# Shaping a nanobody against a YCII-related domain protein

A cysteine sits beside a phenylalanine in a short helix near the end of the target, a YCII-related domain protein from unclassified Syntrophaceae. Our nanobody is modelled against this helix and a neighbouring patch. Nothing here has been tested at the bench: the structures and all effects on binding are computed predictions.

Target sequence: MVIITSRYTKPLEVIDSLLAEHRAFLAEHYRQSKFIVSGPQNPRVGGAILATVGIDEAREIMKKDPFTVHGAAEYSFIEFTPGSHDPRFACFLK

Starting nanobody: DVQLQESGGGLVQAGGSLRLSCAASGSLDDFGITGWWRQAPGKEREFVARILRSGDTKLADSVKGRFTISIDSAENTLALQMNRLKPEDTAVYYCFAFGGRFYWGQGTQVTVSS

Backbone model:
């Protein structure tokens, strides 16, 4: 499982102009069961994604993100093994 | 918005079988995860089973070997085959779909008499 974080490297006006494409990218990876949850950070300096895939696959996926393609964000990755979870989370785990 | 509707619930004796079905107003192919939860009286909702679009399945330990989850993409239906039912399986069973947000059915009552 991977925590993906981003830092925006362009103004929020540029980020906002890419949101529709970014959301379509997210929707496809939700459809493939690769993403669990995503959203902007608070304060809005970047975003976060929780992914079911391993770190190498997560890196490949994020190369196709419109924010990455347009040079508007840089991504960091933390791989971890789920140890404990809320029962409501059961459907996302192996 | 997708609407989900369960069917196939009812009263059955212990050791019996039931098959639940879940029909969707939109394509189940739009969701990465579909499955079933249940809620017994006075208890929190409990995970039962889910199937991924890939066909990979997961069942709760309490139902492994007794329940089978399947999806029919051509009929756009999700099914839960419940065998060797026990009184402890008595609950309202809810169909769900997830693709970035959850969609829930209204639930169907399953009652297993001893």
């Amino acid at each position: 499982m991977v925590i993906i974080t981003s830092r925006y490297t362009k103004p929020l006006e540029v980020i906002d102009s890419l949101l529709a494409e970014h959301r379509a990218f997210l929707a496809e990876h939700y459809r493939q069961s690769k993403f669990i949850v995503s959203g902007p950070q608070n304060p809005r300096v970047g975003g976060a994604i929780l992914a079911t895939v391993g770190i190498d696959e997560a890196r490949e996926i994020m190369k196709k993100d419109p924010f990455t393609v347009h040079g508007a964000a840089e991504y960091s990755f933390i791989e971890f093994t789920p140890g404990s979870h809320d029962p409501r989370f059961a459907c996302f785990l192996k | 918005d997708v609407q989900l509707q369960e069917s196939g619930g009812g009263l059955v004796q212990a050791g019996g079988s039931l098959r639940l079905s879940c029909a969707a107003s939109g394509s189940l192919d739009d969701f990465g995860i579909t499955g079933w939860w249940r809620q017994a009286p006075g208890k929190e909702r409990e995970f039962v089973a889910r199937i991924l679009r890939s066909g990979d399945t997961k069942l709760a330990d309490s139902v492994k070997g007794r329940f089978t989850i399947s999806i029919d993409s051509a009929e756009n239906t999700l099914a839960l085959q419940m065998n060797r039912l026990k009184p402890e399986d008595t609950a309202v069973y809810y169909c769900f779909a997830f693709g970035g947000r959850f969609y829930w059915g209204q639930g169907t009552q399953v009652t297993v008499s001893s």

Numbering is sequential along each chain, with no antibody scheme. Each candidate is made from, and compared with, the best design so far, called the parent sequence.

## The cysteine helix and its neighbours

We begin with Lys58Gln + Phe96Ile. The binder's Lys58, in CDR2, hydrogen-bonds to the backbone of target Ala90 and Leu93 and lies against Leu93 and Lys94. Its Phe96, in CDR3, rests on target Cys91. The candidate scores far below the parent sequence, and no reliable binding mode emerges. Glutamine lacks lysine's reach and charge, and isoleucine has no flat face for the cysteine, so either edit could be responsible.

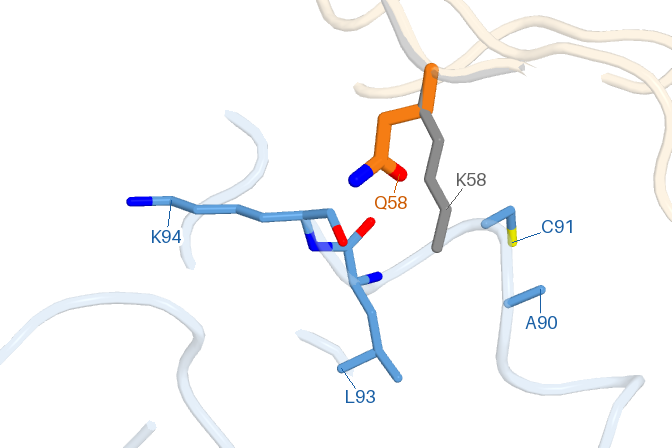
Lys58Gln, laid onto the parent's pose near target Ala90, Cys91, Leu93 and Lys94, with the old side chain gray, the new one orange and target residues blue. Throughout, dashed lines are the polar contacts of just the one model drawn; only those that persist from model to model count as bonds in the text.

Next comes Ile33Phe + Leu52Ala + Ser54Gln. Ile33, in CDR1, touches target Phe92. In CDR2, Leu52 only grazes target Ser33, and Ser54 has no lasting contact. This candidate ranks higher and becomes the parent sequence. The binder's Phe33 reaches target Ser33 and Ile36 as well as Phe92, while Ala52 and Gln54 contribute little directly. Elsewhere, binder Phe98 gains target Ile36, and binder Arg53 meets target Gln32 and forms a backbone hydrogen bond with Ser33. Fuller hydrophobic packing is a plausible cause, though the edits cannot be separated.

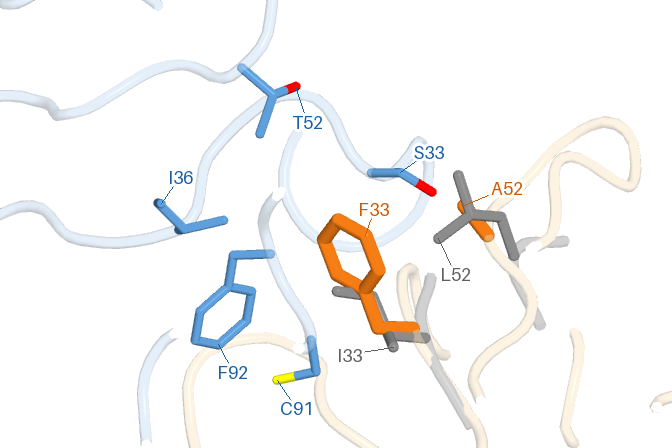
Ile33Phe + Leu52Ala beside target Ser33, Ile36, Cys91 and Phe92.

Phe98Trp enlarges a CDR3 ring that nestles against target Tyr30, Ile36 and Phe92. The result ranks far lower, and the model cannot place the nanobody with confidence. The space among these residues probably suits a phenyl ring but cannot take the larger indole.

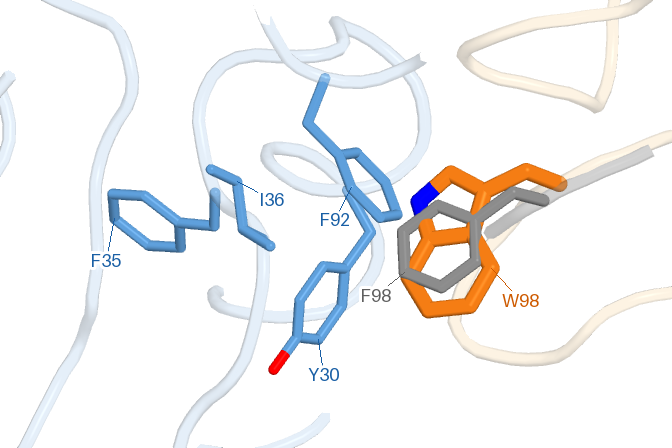
Phe98Trp among target Tyr30, Phe35, Ile36 and Phe92.

## Around the target's Tyr30 and Arg31

Arg53Asn changes a CDR2 residue that leans on target Gln32, bonds through its backbone to target Ser33, and holds a positive charge near target Arg31. The candidate scores above the parent sequence and replaces it. Asn53 hydrogen-bonds to the backbone of Arg31, and the framework's Trp37 now touches target Cys91. A neutral amide likely helps by trading charge repulsion for a hydrogen bond.

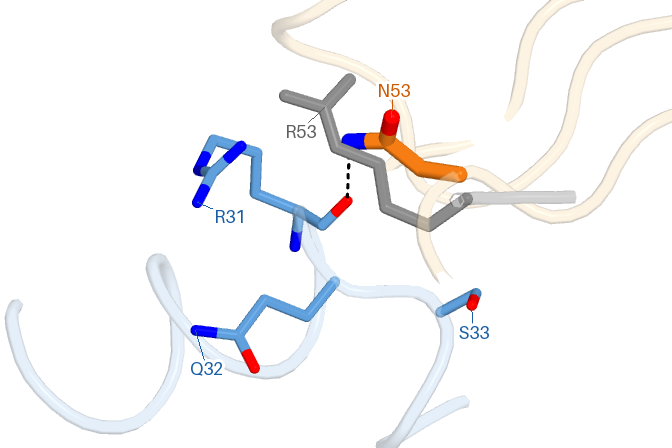
Arg53Asn next to target Arg31, Gln32 and Ser33.

In Ala52Leu + Gln54Asn + Phe102Met, the outgoing Ala52 brushes target Ser33, Gln54 by now rests on target Gln32, and CDR3's Phe102 covers target Cys91 and Phe92. The combination ranks far lower, with no dependable pose. The starting design accommodated Leu52, so suspicion leans toward swapping the ring at 102 for a flexible chain, but that edit is not isolated.

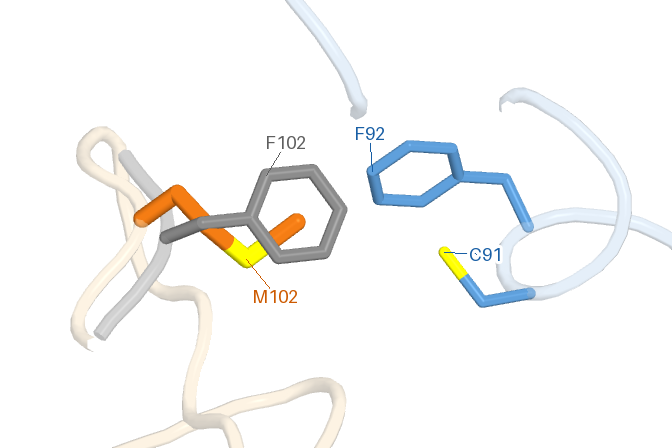
Phe102Met near target Cys91 and Phe92.

Gly32Val + Ala52Met + Phe98Tyr touches every CDR. The binder's Gly32 shares a backbone-to-backbone hydrogen bond with target Tyr30, Ala52 skims target Ser33, and Phe98 sits against target Tyr30, Ile36 and Phe92. Scoring far below the parent sequence, this candidate has no settled position on the target. Each edit adds bulk, and tyrosine also brings a hydroxyl into a mostly nonpolar spot, so crowding is a reasonable guess.

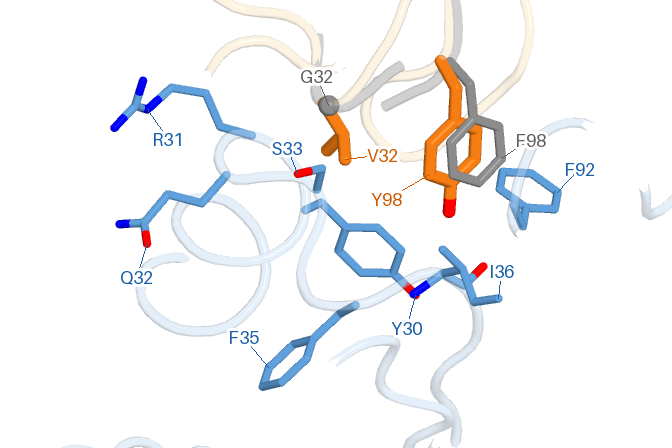
Phe98Tyr + Gly32Val, laid onto the parent's pose, with target Tyr30, Arg31, Ser33, Ile36 and Phe92.

Gly99Ser + Gly100Ala gives side chains to adjacent CDR3 glycines, both in only faint contact with target Tyr30. The pair ranks higher and is carried forward into the parent sequence. Ser99 hydrogen-bonds to the backbone of target Arg31, Ala100 settles on Tyr30, and the binder's Asp29 gains a backbone hydrogen bond to Arg31. These small side chains may fill spare room while stiffening the loop, though their separate shares are unknown.

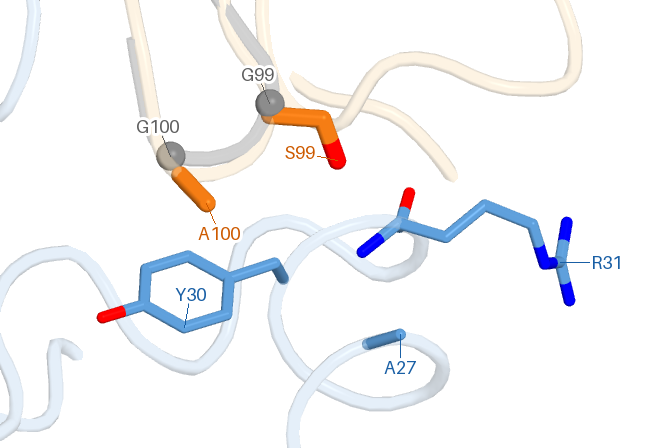
Gly99Ser + Gly100Ala beside target Ala27, Tyr30 and Arg31.

## The hydrophobic patch at the target's Phe92

Now consider Phe98Val + Ala100Met + Phe102Ile. On the target, Phe98 contacts Tyr30, Ile36 and Phe92, Ala100 contacts Tyr30, and Phe102 contacts Cys91 and Phe92. The candidate falls far below the parent sequence. Val98 keeps only Phe92, Ile102 has no stable partner, and binder Trp37 loses Cys91. Met100 extends to target Ala27 and binder Asn53 touches target Gln32, but these additions apparently cannot make up for the missing rings. Short, branched side chains seem unable to span this patch.

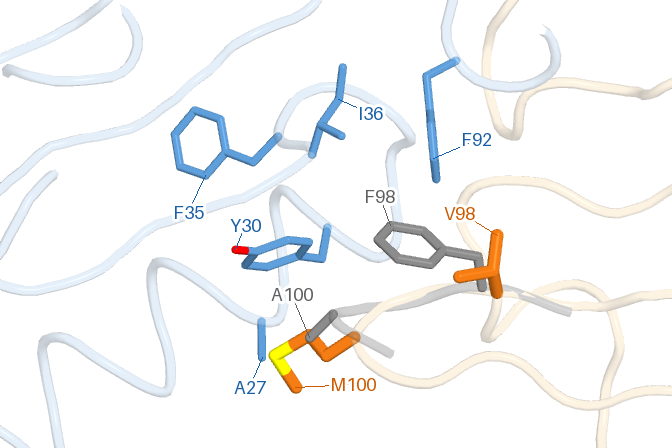
Phe98Val + Ala100Met with target Ala27, Tyr30, Ile36 and Phe92.

Phe33Tyr + Phe98Gly alters the binder rings that share target Ile36 and Phe92, with Phe33 also touching target Ser33 and Phe98 touching target Tyr30. It ranks far lower. Tyr33 loses Ile36, and Gly98 holds nothing consistently. The binder's Trp37 and Phe96 both leave target Cys91, and its Ser99 loses the bond to target Arg31, although Ser99 picks up Tyr30 and Asn53 leans on Arg31. A cavity at 98 could explain such widespread rearrangement, leaving the tyrosine's own effect uncertain.

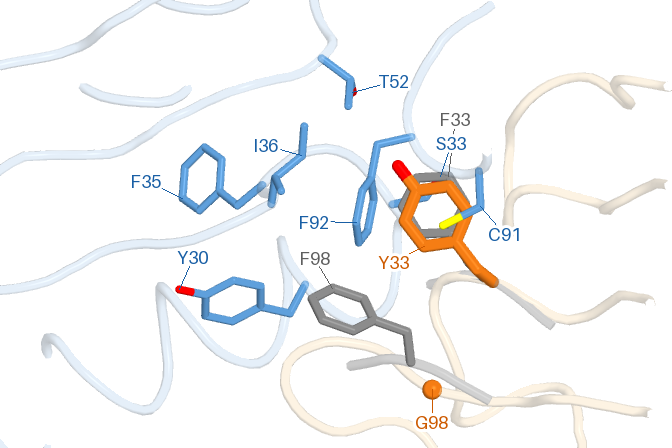
Phe33Tyr + Phe98Gly facing target Tyr30, Ser33, Ile36 and Phe92.

Phe33Met, on its own, replaces the ring lying against target Ser33, Ile36 and Phe92. The candidate scores below the parent sequence. Met33 keeps Phe92 and reaches target Cys91, but gives up the other partners. Binder Phe98 also loses Ile36, and the backbone hydrogen bond to target Ser33 passes from binder Asn53 to Gly32. A rigid ring appears to organize this patch better than a flexible chain of similar hydrophobicity.

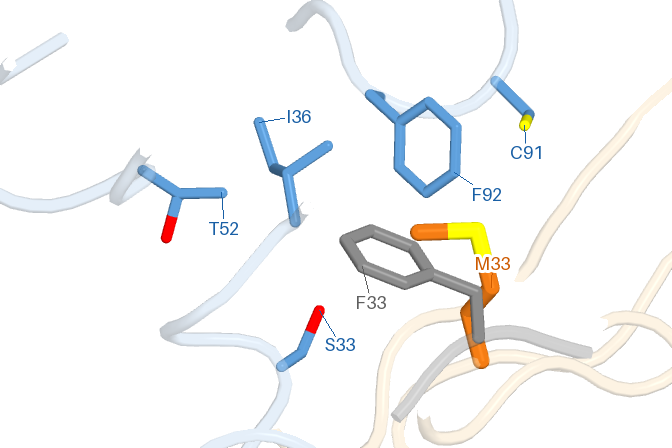
Phe33Met near target Ser33, Ile36, Cys91 and Phe92.

## Where the loops pass the target's Ser33

Gly32Lys + Phe96Gln + Ser99Asn makes up the next candidate. In the parent sequence, Gly32 lightly touches target Tyr30, Arg31 and Ser33, Phe96 rests on target Cys91, and Ser99 bonds to the backbone of Arg31. It ranks far lower and yields no trustworthy complex. Added bulk at 32, a polar group against the cysteine and a longer side chain at 99 are all possible causes.

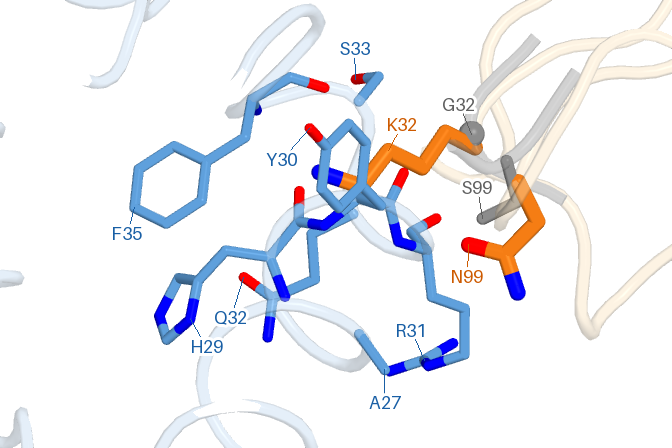
Gly32Lys + Ser99Asn, laid onto the parent's pose, by target Tyr30, Arg31, Gln32 and Ser33.

Gly32Ser + Ala52Glu + Ser99Val revisits the same glycine and serine, along with the alanine that just meets target Ser33. This candidate scores far below the parent sequence, and its placement is uncertain. Valine cannot supply serine's side-chain hydrogen bond, glutamate puts a charge in place of a methyl group, and even serine might crowd position 32. The result does not distinguish among them.

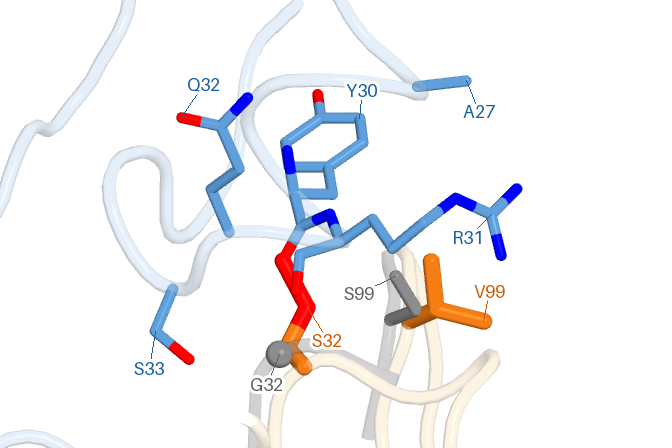
Gly32Ser + Ser99Val alongside target Tyr30, Arg31, Gln32 and Ser33.

Gly32Lys then appears alone, at the CDR1 position that skirts target Tyr30, Arg31 and Ser33. It ranks far lower, without a convincing pose. This edit could therefore account for the earlier drop in combination. Since candidates with valine or serine here also score far below, the loop may need glycine's small size or backbone freedom. Lysine also brings a positive charge toward Arg31.

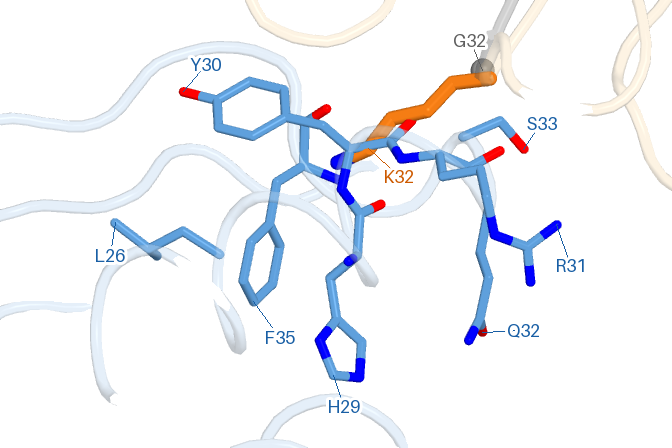
Gly32Lys, laid onto the parent's pose, near target His29, Tyr30, Arg31 and Ser33.

Ala52Phe puts a ring where the binder makes only glancing contact with target Ser33. The candidate scores far below the parent sequence, and the model finds no firm docking arrangement. The old contact does little to explain this. One possibility is that the ring crowds the binder's own Phe33, which would also fit leucine being accommodated when position 33 held isoleucine.

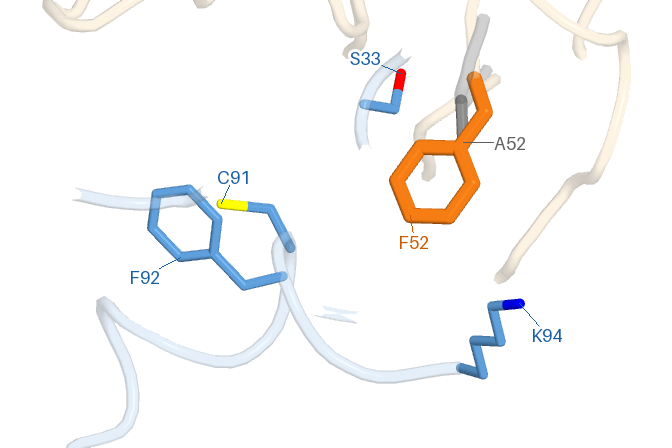
Ala52Phe with target Ser33, Cys91, Phe92 and Lys94.

## The target's tail and the rim of the site

Arg50His edits a CDR2 arginine that lies along target Cys91 and hydrogen-bonds to the backbone of Cys91 and Leu93. Its rank is far lower, and no well-defined complex results. Backbone carbonyls at the end of a helix are good partners for arginine's long, positively charged side chain. Histidine is shorter and mostly neutral, so it probably cannot bridge them.

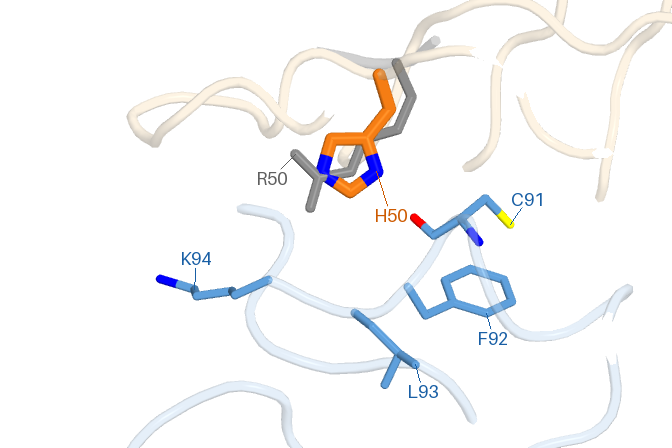
Arg50His beside target Cys91, Phe92, Leu93 and Lys94.

Arg50Phe + Asn53Gly changes that same arginine, together with the asparagine that bonds to target Arg31 and Ser33. The pair scores far below the parent sequence and leaves the pose unresolved. Phenylalanine could cover the cysteine, but neither new residue has a side chain able to hydrogen-bond, which likely weakens the predicted hold on the target's backbone.

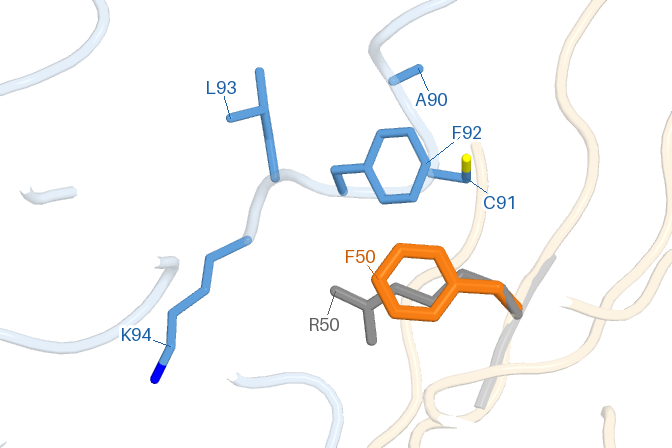
Arg50Phe, laid onto the parent's pose, by target Ala90, Cys91, Leu93 and Lys94.

Asp29Gln + Asp56Glu + Ser99Met works around the rim. Asp29 and Ser99 both hydrogen-bond with target Arg31, and Asp56, in CDR2, forms a salt bridge with target Lys94. The candidate ranks far lower. Glu56 keeps the salt bridge and lies against Lys94, but Gln29 only brushes Arg31, and Met99 trades its hydrogen bond for packing on target Ala27, Tyr30 and Arg31. Binder Gly32 and Asn53 gain contacts nearby, while binder Phe33 loses target Ile36 and Phe98 loses Tyr30. The extra rim contact seems to come at the expense of hydrogen bonds and central packing.

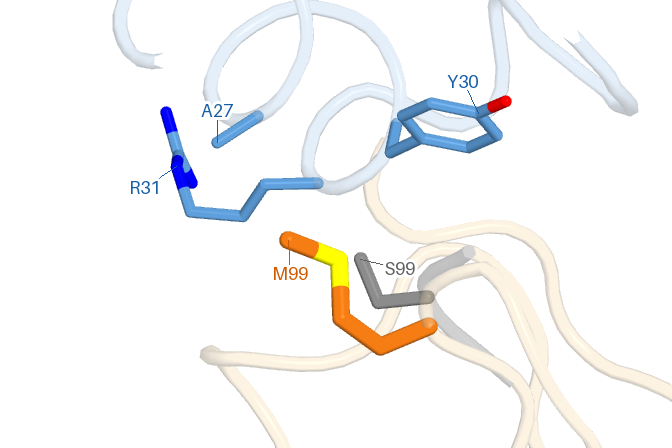
Ser99Met against target Ala27, Tyr30 and Arg31.

Phe33Ser + Arg50Lys replaces the ring on target Ser33, Ile36 and Phe92 and the arginine bonded to target Cys91 and Leu93. The candidate scores far below the parent sequence, with no credible placement. Serine would leave the hydrophobic patch underfilled, and lysine keeps the charge without arginine's broad hydrogen-bonding head. Either loss may be enough.

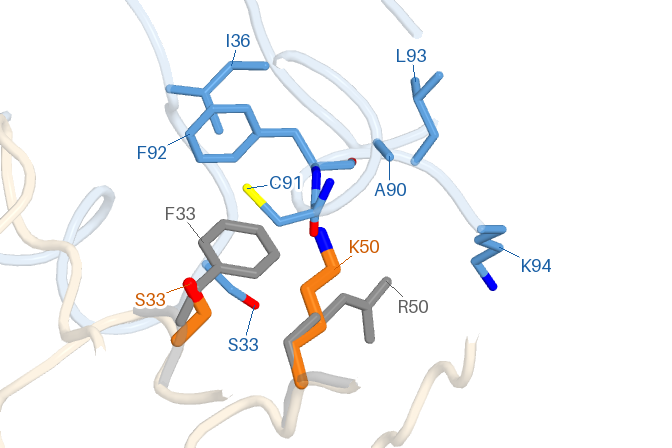
Arg50Lys + Phe33Ser, laid onto the parent's pose, with target Ser33, Ile36, Cys91, Phe92 and Leu93.

## The whole interface

The best design overall carries Ile33Phe + Leu52Ala + Arg53Asn + Ser54Gln + Gly99Ser + Gly100Ala. It ranks far higher than the starting nanobody, and its interface is predicted with confidence.

Final nanobody: DVQLQESGGGLVQAGGSLRLSCAASGSLDDFGFTGWWRQAPGKEREFVARIANQGDTKLADSVKGRFTISIDSAENTLALQMNRLKPEDTAVYYCFAFSARFYWGQGTQVTVSS

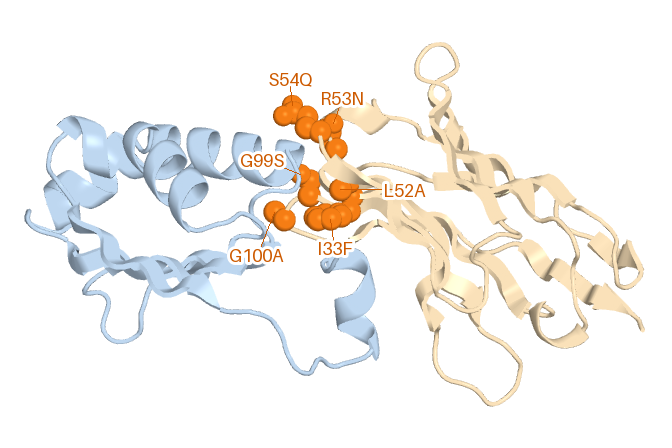
The final complex, with the target pale blue, the binder pale orange and side chains that differ from the start shown as orange spheres.

The predictions favor an aromatic cover for the target's Tyr30, Ile36, Cys91 and Phe92. Phenylalanine at binder positions 33 and 98 has the most direct support, while Phe96 and Phe102 were changed only alongside other edits. The framework's Trp37 and Phe47, never varied, complete the contact with the cysteine helix.

Around that center, the predictions favor polar side chains that reach the target's backbone: Arg50 and Lys58 at the tail, and neutral Asn53 and small Ser99 at Arg31. Binder Asp56 pairs with target Lys94, and binder positions 32, 52 and 100 do best in these candidates with glycine, alanine and alanine, respectively.

The changes they disfavor are resizing the central rings, replacing Arg50, adding bulk at binder positions 32 or 52, and placing a positive charge near the target's Arg31.